Edits to an antibody Fv modelled against ribosomal protein uL22

The target was large ribosomal subunit protein uL22 from Syntrophus aciditrophicus.

Target sequence: MEAKATAKYIRISPQKARLVVDLIRGKKVDDAREILNYSRKRSGQIVGKVLKSAFANAVQNPNIDEKILFVKEIFVDQGPSMKRWRARAQGRAASIKKRMSHITVILDEK

Starting Fv, numbered sequentially along each chain: VH: EVQLVESGGGLVQPGGSLRLSCAASEITISNYLMRWVRQAPGKGLEWVSDISLRGHTYYADSVKGRFSISRDNSKNTMYLQMSDLRAEDTAVYYCAREPRRRGNGKGVWGQGTTVTVSS VL: DIQMTQSPASLSASVGDRVTISCQASQDVIWRLNWYQHKPGRAPKLLIFDADNLQTGVPSRFSGSGSGTHFTLTISSLQPEDIATYYCLQLFGYTSTFGGGTKVEIK

Predicted starting complex, target first:
């Protein structure tokens, strides 16, 4: 049985999150953890927390062998965008778009 | 009440072999992670080997290539085949069943069996 | 390999004292850490599994806490029968590693 965790409304762009997510797709959990620890990026810490949550959900099932868990699926969905306005010297406002992400990790036995 | 019993320990020459057994009674070992742990005289506990729920085996570097863990679910018994024994393998060997988070599956230890490697 | 540093190596305390023992992992082990009590001549005994889960039948004066790389075992009110050596074991990943042990004595 698969185990899943999703983090929603994360203040990181989907493009930035996908760079990290793609590094661990298909990896065993122990290997994914090492990759994320070496990233030293905020996005790696965020994805690492989602991975920990999925792992915690998986091991609640007593029939799962935690030693062979791997990242079966991992993906980033675009969340809501926030528009911010900044004044310009010419009296005109310019918009700034702040993107959010939803990150999903699905684990299974390999 | 004794639920795991190790046997097969004894005195052996360097380079020799022994097979340890861990027989379970009134508890099962199927679908549990099972573990061998040893304690050399005057030392702390040292992890030796695991066999996982799906039968994957894992070994400490100090014993890899020389020891082999296995499980026979029909006999409710776990084994540790030891080969190329060395003086530093002298220890009390314990078997243990890892607990489960759900249900009544407690962590359990045997009383140990002594292996002495000496010429 | 993940190394476990356990401290202190030994301690003495009076009956009724609060005792705290710590383990530090060289890498993130999430919460995959067990605590054991071992008295010479006897089988080791599981006290706490997965950082903070008290095994059934273990007195409630024992508790565990921590995650990641730093973990503690606490005995809220030390009793004479708690004289033993205590070990942590990390069990995340392919190999497992015991801490060096903490010998607890009564003054």

All structures and effects on binding reported here came from calculation, and none was measured.

Design 1. The starting Fv, the initial reference, was edited from L to I at heavy-chain position 53, in CDR-H2. The leucine had rested against N63 and D65 in a target loop. The edit was computed to be unfavorable and was not kept. Isoleucine only grazed target P62, N63 and I64, and heavy-chain R54 lost its hydrogen bond to the target N63 backbone. Heavy-chain R102 also shifted from target P62 to Q60. Isoleucine branches closer to the backbone than leucine, a shape that probably fitted this loop less well.

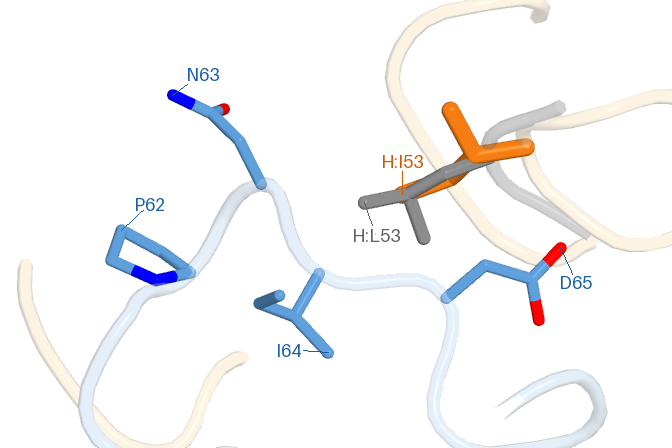
L to I at heavy-chain position 53 near target P62, N63, I64 and D65, with the old side chain in gray, the new one in orange and target residues in blue. The close-ups each come from a single predicted structure, whose polar contacts are dashed; the text follows the consensus of the predictions, so the two can differ.

Design 2. R was changed to Y at heavy-chain position 100, in CDR-H3. The arginine had lain against target P62 and formed hydrogen bonds to its backbone and to target N63. The calculation disfavored the edit, and arginine stayed. Tyrosine made no consistent contact with the target, and the backbone hydrogen bond from heavy-chain R54 to target D65 disappeared. A rigid ring apparently could not replace a long, flexible hydrogen-bond donor at this loop.

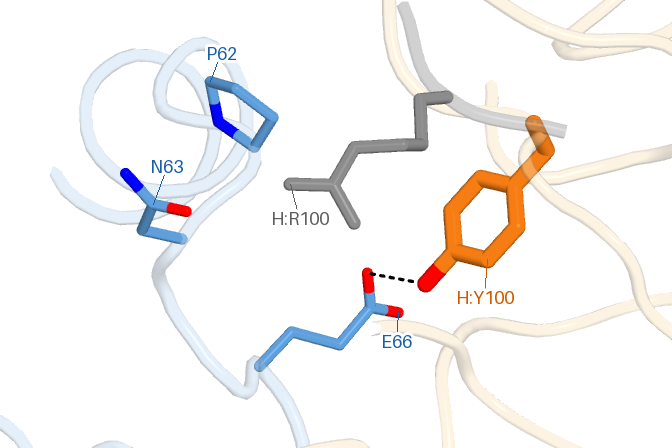
R to Y at heavy-chain position 100, with target P62, N63 and E66.

Design 3. W was changed to F at light-chain position 31, in CDR-L1. The tryptophan had covered F55, A56 and V59, a nonpolar patch on a target helix. The result was a predicted gain, and this design became the reference. Phenylalanine touched the same residues, while heavy-chain R102 lost contact with target P62. The smaller ring may have settled more easily onto the patch, although the contacts alone did not explain the gain.

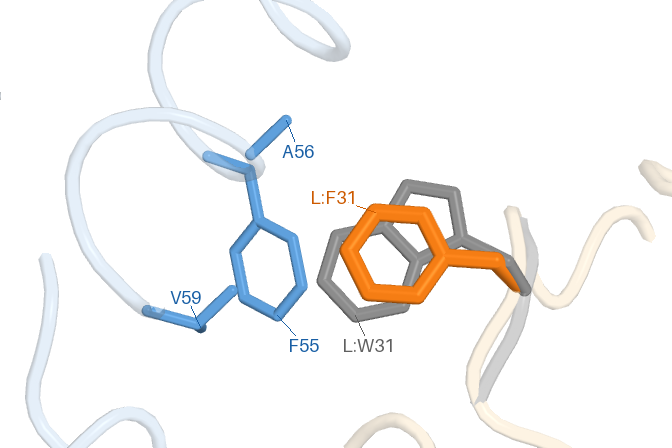
W to F at light-chain position 31, with target F55, A56 and V59.

Design 4. The edit was I to W at light-chain position 30, also in CDR-L1, where isoleucine had contacted target K52 and F55. It was expected to enhance affinity and joined light-chain F31 in the reference. Tryptophan retained those contacts and also reached target V29, R33 and L51, spanning two helices. Burial of the broad ring among nonpolar groups and the aliphatic stems of arginine and lysine probably outweighed what was lost elsewhere. Those losses were the hydrogen bond from light-chain Q27 to target R33, the salt bridge from light-chain D28 to target K52, and the contact of light-chain Y94 with target K28.

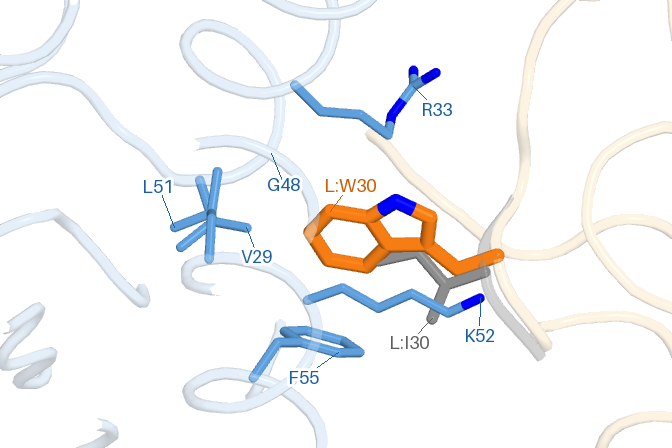
I to W at light-chain position 30, with target V29, R33, G48, L51, K52 and F55.

Design 5. G was changed to M at light-chain position 93, in CDR-L3. The glycine had contributed only a backbone hydrogen bond to target K67. By the model, the edited Fv was more likely to bind, and it became the reference, carrying light-chain F31, W30 and M93. Methionine preserved the hydrogen bond and laid its side chain against target V29, D30, F55 and K67, probably filling space that glycine had left empty. Heavy-chain D50 gained a salt bridge to target K67, and light-chain D28 a hydrogen bond to target N37. Meanwhile, heavy-chain R101 let go of target V59 and E66, and light-chain L91 lost its backbone hydrogen bond to target K67.

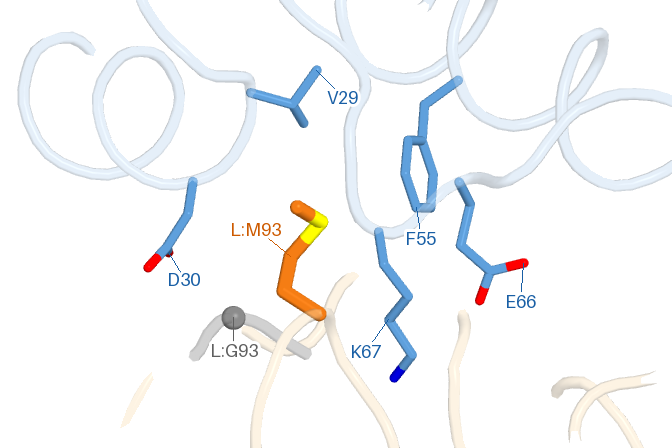
G to M at light-chain position 93, with target V29, D30, F55, E66 and K67.

Design 6. W was changed to I at light-chain position 30. In the reference, the tryptophan sat among target V29, R33, L51, K52 and F55. A large predicted loss followed, and the edit was dropped. Isoleucine reached only target R33 and K52, and light-chain Y94 lost contact with target D30. The salt bridge from light-chain D28 to target K52 returned but evidently did not compensate. This agreed with design 4 in suggesting that the site needed a side chain large enough to reach the nonpolar residues of both helices.

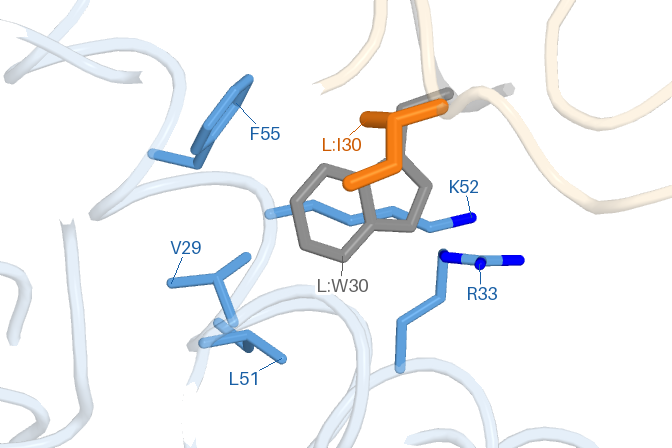
W to I at light-chain position 30, with target V29, R33, L51, K52 and F55.

Design 7. The edit was M to D at light-chain position 93, where methionine had contacted target V29, D30, F55 and K67. It was expected to reduce affinity, so methionine was retained. Aspartate kept only the backbone hydrogen bond to target K67, and light-chain Y94 again parted from target D30. The short, charged side chain probably left the nonpolar surface uncovered, and it formed no salt bridge with the nearby target lysine.

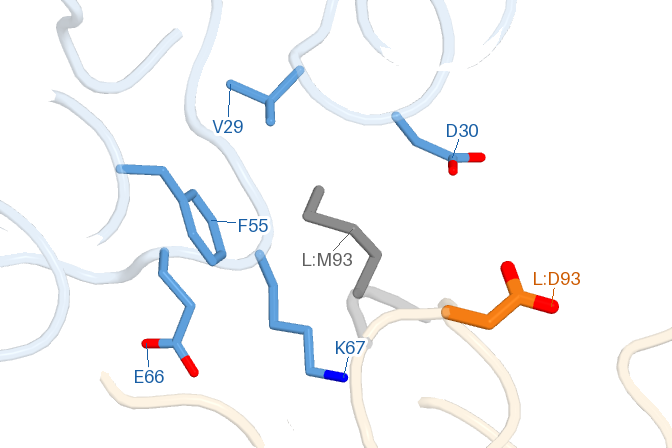
M to D at light-chain position 93, with target V29, D30, F55, E66 and K67.

Design 8. R was changed to N at heavy-chain position 102, in CDR-H3. The arginine had leaned against Q60, at the end of a target helix. Predicted binding was essentially unchanged, and the reference stood. Asparagine formed a hydrogen bond to the target Q60 backbone, which seemed to be worth about as much as the contact it replaced.

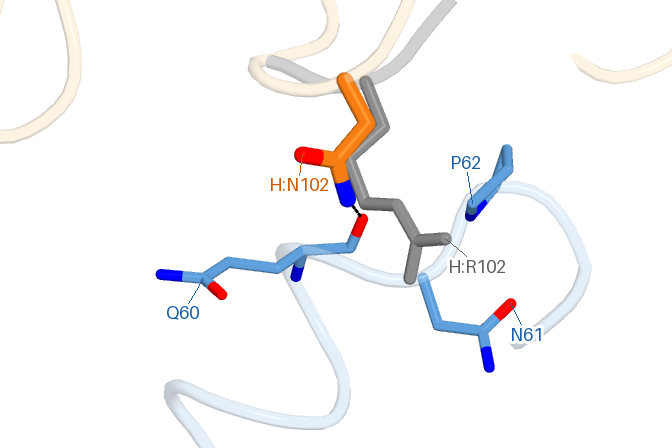
R to N at heavy-chain position 102, with target Q60, N61 and P62.

Design 9. W was changed to D at light-chain position 30, replacing the ring that contacted target V29, R33, L51, K52 and F55. The calculation strongly disfavored this edit, and it was discarded. Aspartate touched only target R33, with which it formed a salt bridge. Light-chain D28 also traded its backbone hydrogen bond to that arginine for a salt bridge. Although the target offered positive charges here, pairing with them appeared to be a poor substitute for covering the nonpolar surface beside them.

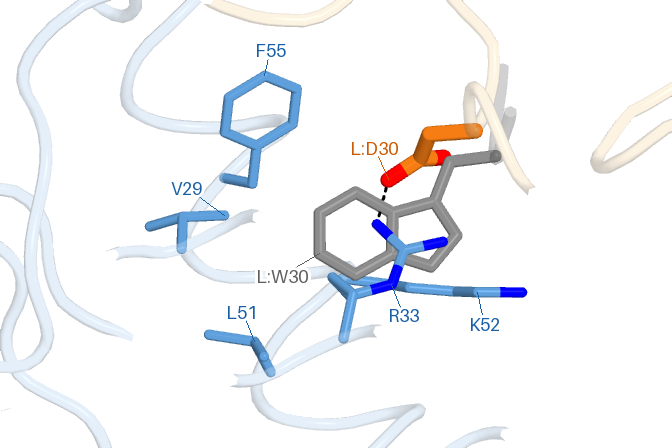
W to D at light-chain position 30, with target V29, R33, L51, K52 and F55.

Design 10. F was changed to W at light-chain position 31, where phenylalanine lay against target K52, F55, A56 and V59 in the reference. The model rated this design less likely to bind, and phenylalanine remained. Tryptophan kept the other contacts but missed target V59. Light-chain R32 and F92 both lost contact with target F55, and light-chain D28 lost its hydrogen bond to target N37. The bulkier ring probably disturbed how its neighbors fitted around target F55, consistent with the preference in design 3.

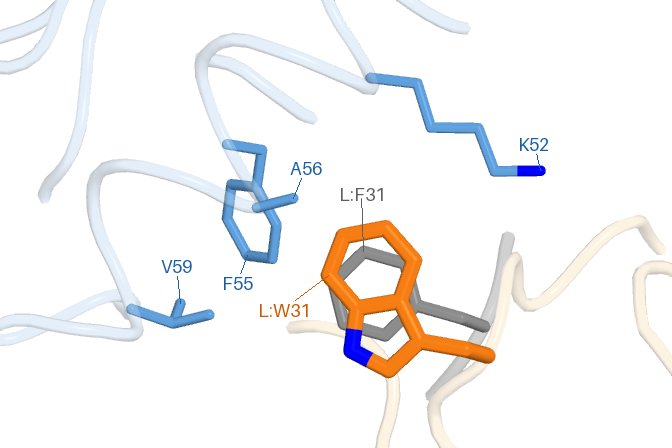
F to W at light-chain position 31, with target K52, F55, A56 and V59.

Design 11. The edit was H to Y at heavy-chain position 56, in CDR-H2, where histidine had touched I68 in the target loop. It was computed to be neutral and was not carried forward. Tyrosine made the same contact, suggesting that either ring covered this residue adequately.

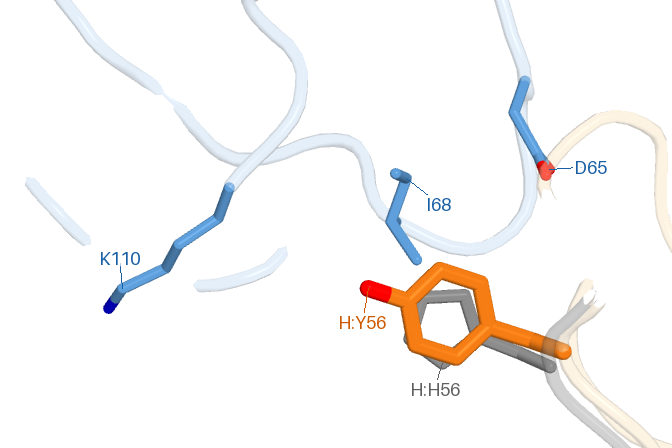
H to Y at heavy-chain position 56, with target D65, I68 and K110.

Design 12. M was changed to N at light-chain position 93, replacing the side chain that lay along target V29, D30, F55 and K67. The outcome was a predicted loss, leaving the reference in place. Like aspartate, asparagine held only the backbone hydrogen bond to target K67. Heavy-chain R101 regained contact with target V59, while light-chain D28 lost its hydrogen bond to target N37. Because asparagine is uncharged, the shared shortcoming was probably a lack of length and nonpolar surface rather than charge alone.

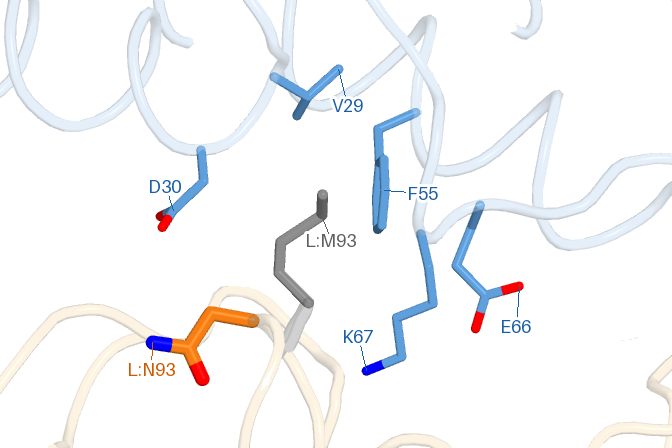
M to N at light-chain position 93, with target V29, D30, F55, E66 and K67.

Design 13. R was changed to F at heavy-chain position 102, where arginine had contacted target Q60. The calculation showed no clear preference, and arginine was kept. Phenylalanine also rested on target Q60 and found no further partner. As in design 8, the positive charge appeared to be dispensable.

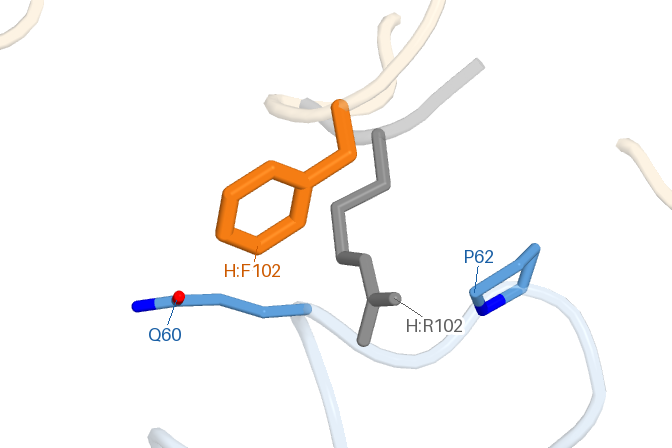
R to F at heavy-chain position 102, with target Q60 and P62.

Design 14. R was changed to Y at heavy-chain position 102, again replacing the arginine beside target Q60. Expected affinity stayed about level, and the edit was not adopted. Tyrosine made the same contact, and its hydroxyl added no hydrogen bond to the target. The similar results for charged, polar and aromatic residues suggested that this position lay at a tolerant edge of the interface.

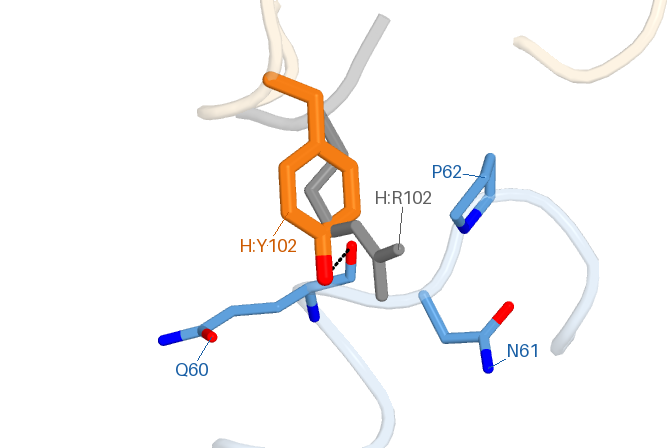
R to Y at heavy-chain position 102, with target Q60, N61 and P62.

Design 15. The edit was F to V at light-chain position 31, whose ring had covered target K52, F55, A56 and V59. It was computed to be unfavorable and was set aside. Valine only brushed target K52. Light-chain Q27 gained a hydrogen bond to target R33, while light-chain D28 lost its bond to target N37. Valine was probably too short to reach the patch, so that phenylalanine, intermediate in size between valine and tryptophan, gave the best modelled fit.

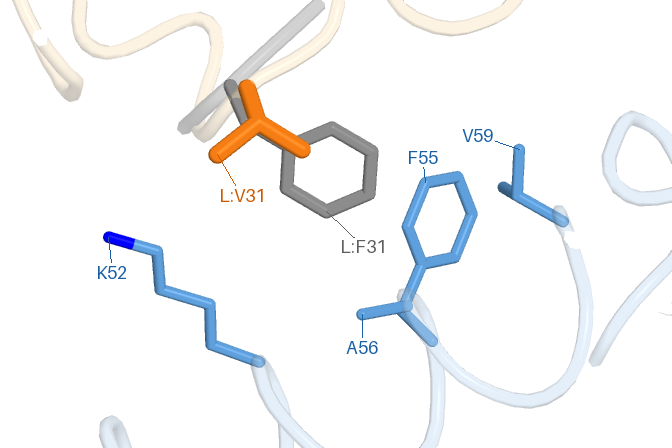
F to V at light-chain position 31, with target K52, F55, A56 and V59.

Design 16. N was changed to S at heavy-chain position 31, in CDR-H1. The asparagine had made only glancing contact with target P62. Neither a gain nor a loss was predicted, and the reference was unchanged. Serine was just as marginally engaged, so neither residue seemed to contribute much.

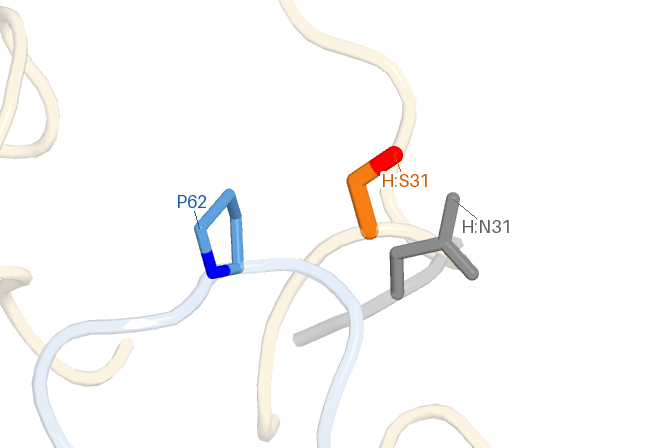
N to S at heavy-chain position 31, with target P62.

Design 17. Y was changed to G at light-chain position 94, in CDR-L3, where tyrosine had rested against target D30. The design was about as likely to bind as the reference, by the model, and did not replace it. Glycine gave up that contact but made a backbone hydrogen bond to target K67. Light-chain Q27 gained a hydrogen bond to target R33, and light-chain D28 moved against the same arginine. These additions may have offset the missing ring, or the ring may have contributed little.

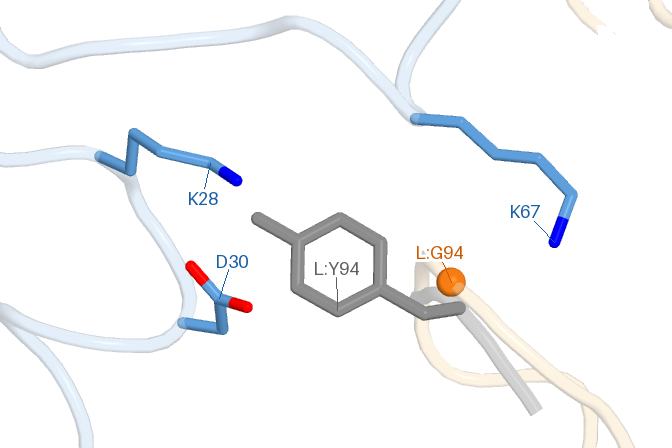
Y to G at light-chain position 94, with target K28, D30 and K67.

The best Fv overall was design 5, which combined three light-chain edits: I to W at position 30, W to F at position 31 and G to M at position 93. Its interface was modelled with confidence, and its predicted binding was far better than that of the starting Fv.

Final sequence: VH: EVQLVESGGGLVQPGGSLRLSCAASEITISNYLMRWVRQAPGKGLEWVSDISLRGHTYYADSVKGRFSISRDNSKNTMYLQMSDLRAEDTAVYYCAREPRRRGNGKGVWGQGTTVTVSS VL: DIQMTQSPASLSASVGDRVTISCQASQDVWFRLNWYQHKPGRAPKLLIFDADNLQTGVPSRFSGSGSGTHFTLTISSLQPEDIATYYCLQLFMYTSTFGGGTKVEIK

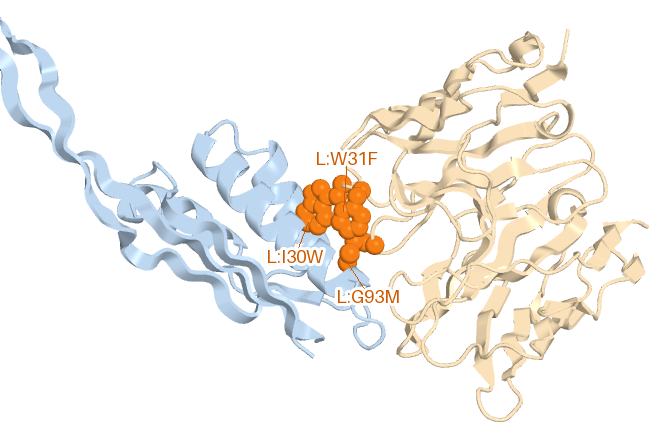
The whole final complex, with the target in pale blue, the binder in pale orange and the side chains that differ from the start as orange spheres.

Taken together, the predictions favored well-fitted nonpolar side chains around target F55. Light-chain position 30 did best with a large aromatic residue, tryptophan, spanning target V29, R33, L51, K52 and F55. Light-chain position 31 preferred phenylalanine over target F55, A56 and V59. Light-chain position 93 preferred the long, flexible methionine, which reached target V29 and F55 while keeping the backbone hydrogen bond to target K67.

Along the target loop from N61 to I68, the predictions favored retaining heavy-chain L53 for its shape and heavy-chain R100 for its reach and hydrogen bonding. Salt bridges joined heavy-chain D50 to target K67, heavy-chain R54 to target E109 and light-chain R32 to target E66, although no edit tested them directly. Heavy-chain positions 31, 56 and 102 and light-chain position 94 tolerated the substitutions tried without a predicted gain.

The choices to avoid, by the calculation, were isoleucine or tyrosine at heavy-chain positions 53 and 100, respectively, a ring too bulky or a side chain too short at light-chain position 31, and glycine or short polar residues at light-chain position 93. The largest predicted losses came from placing a smaller residue at light-chain position 30, even when a salt bridge was gained in exchange.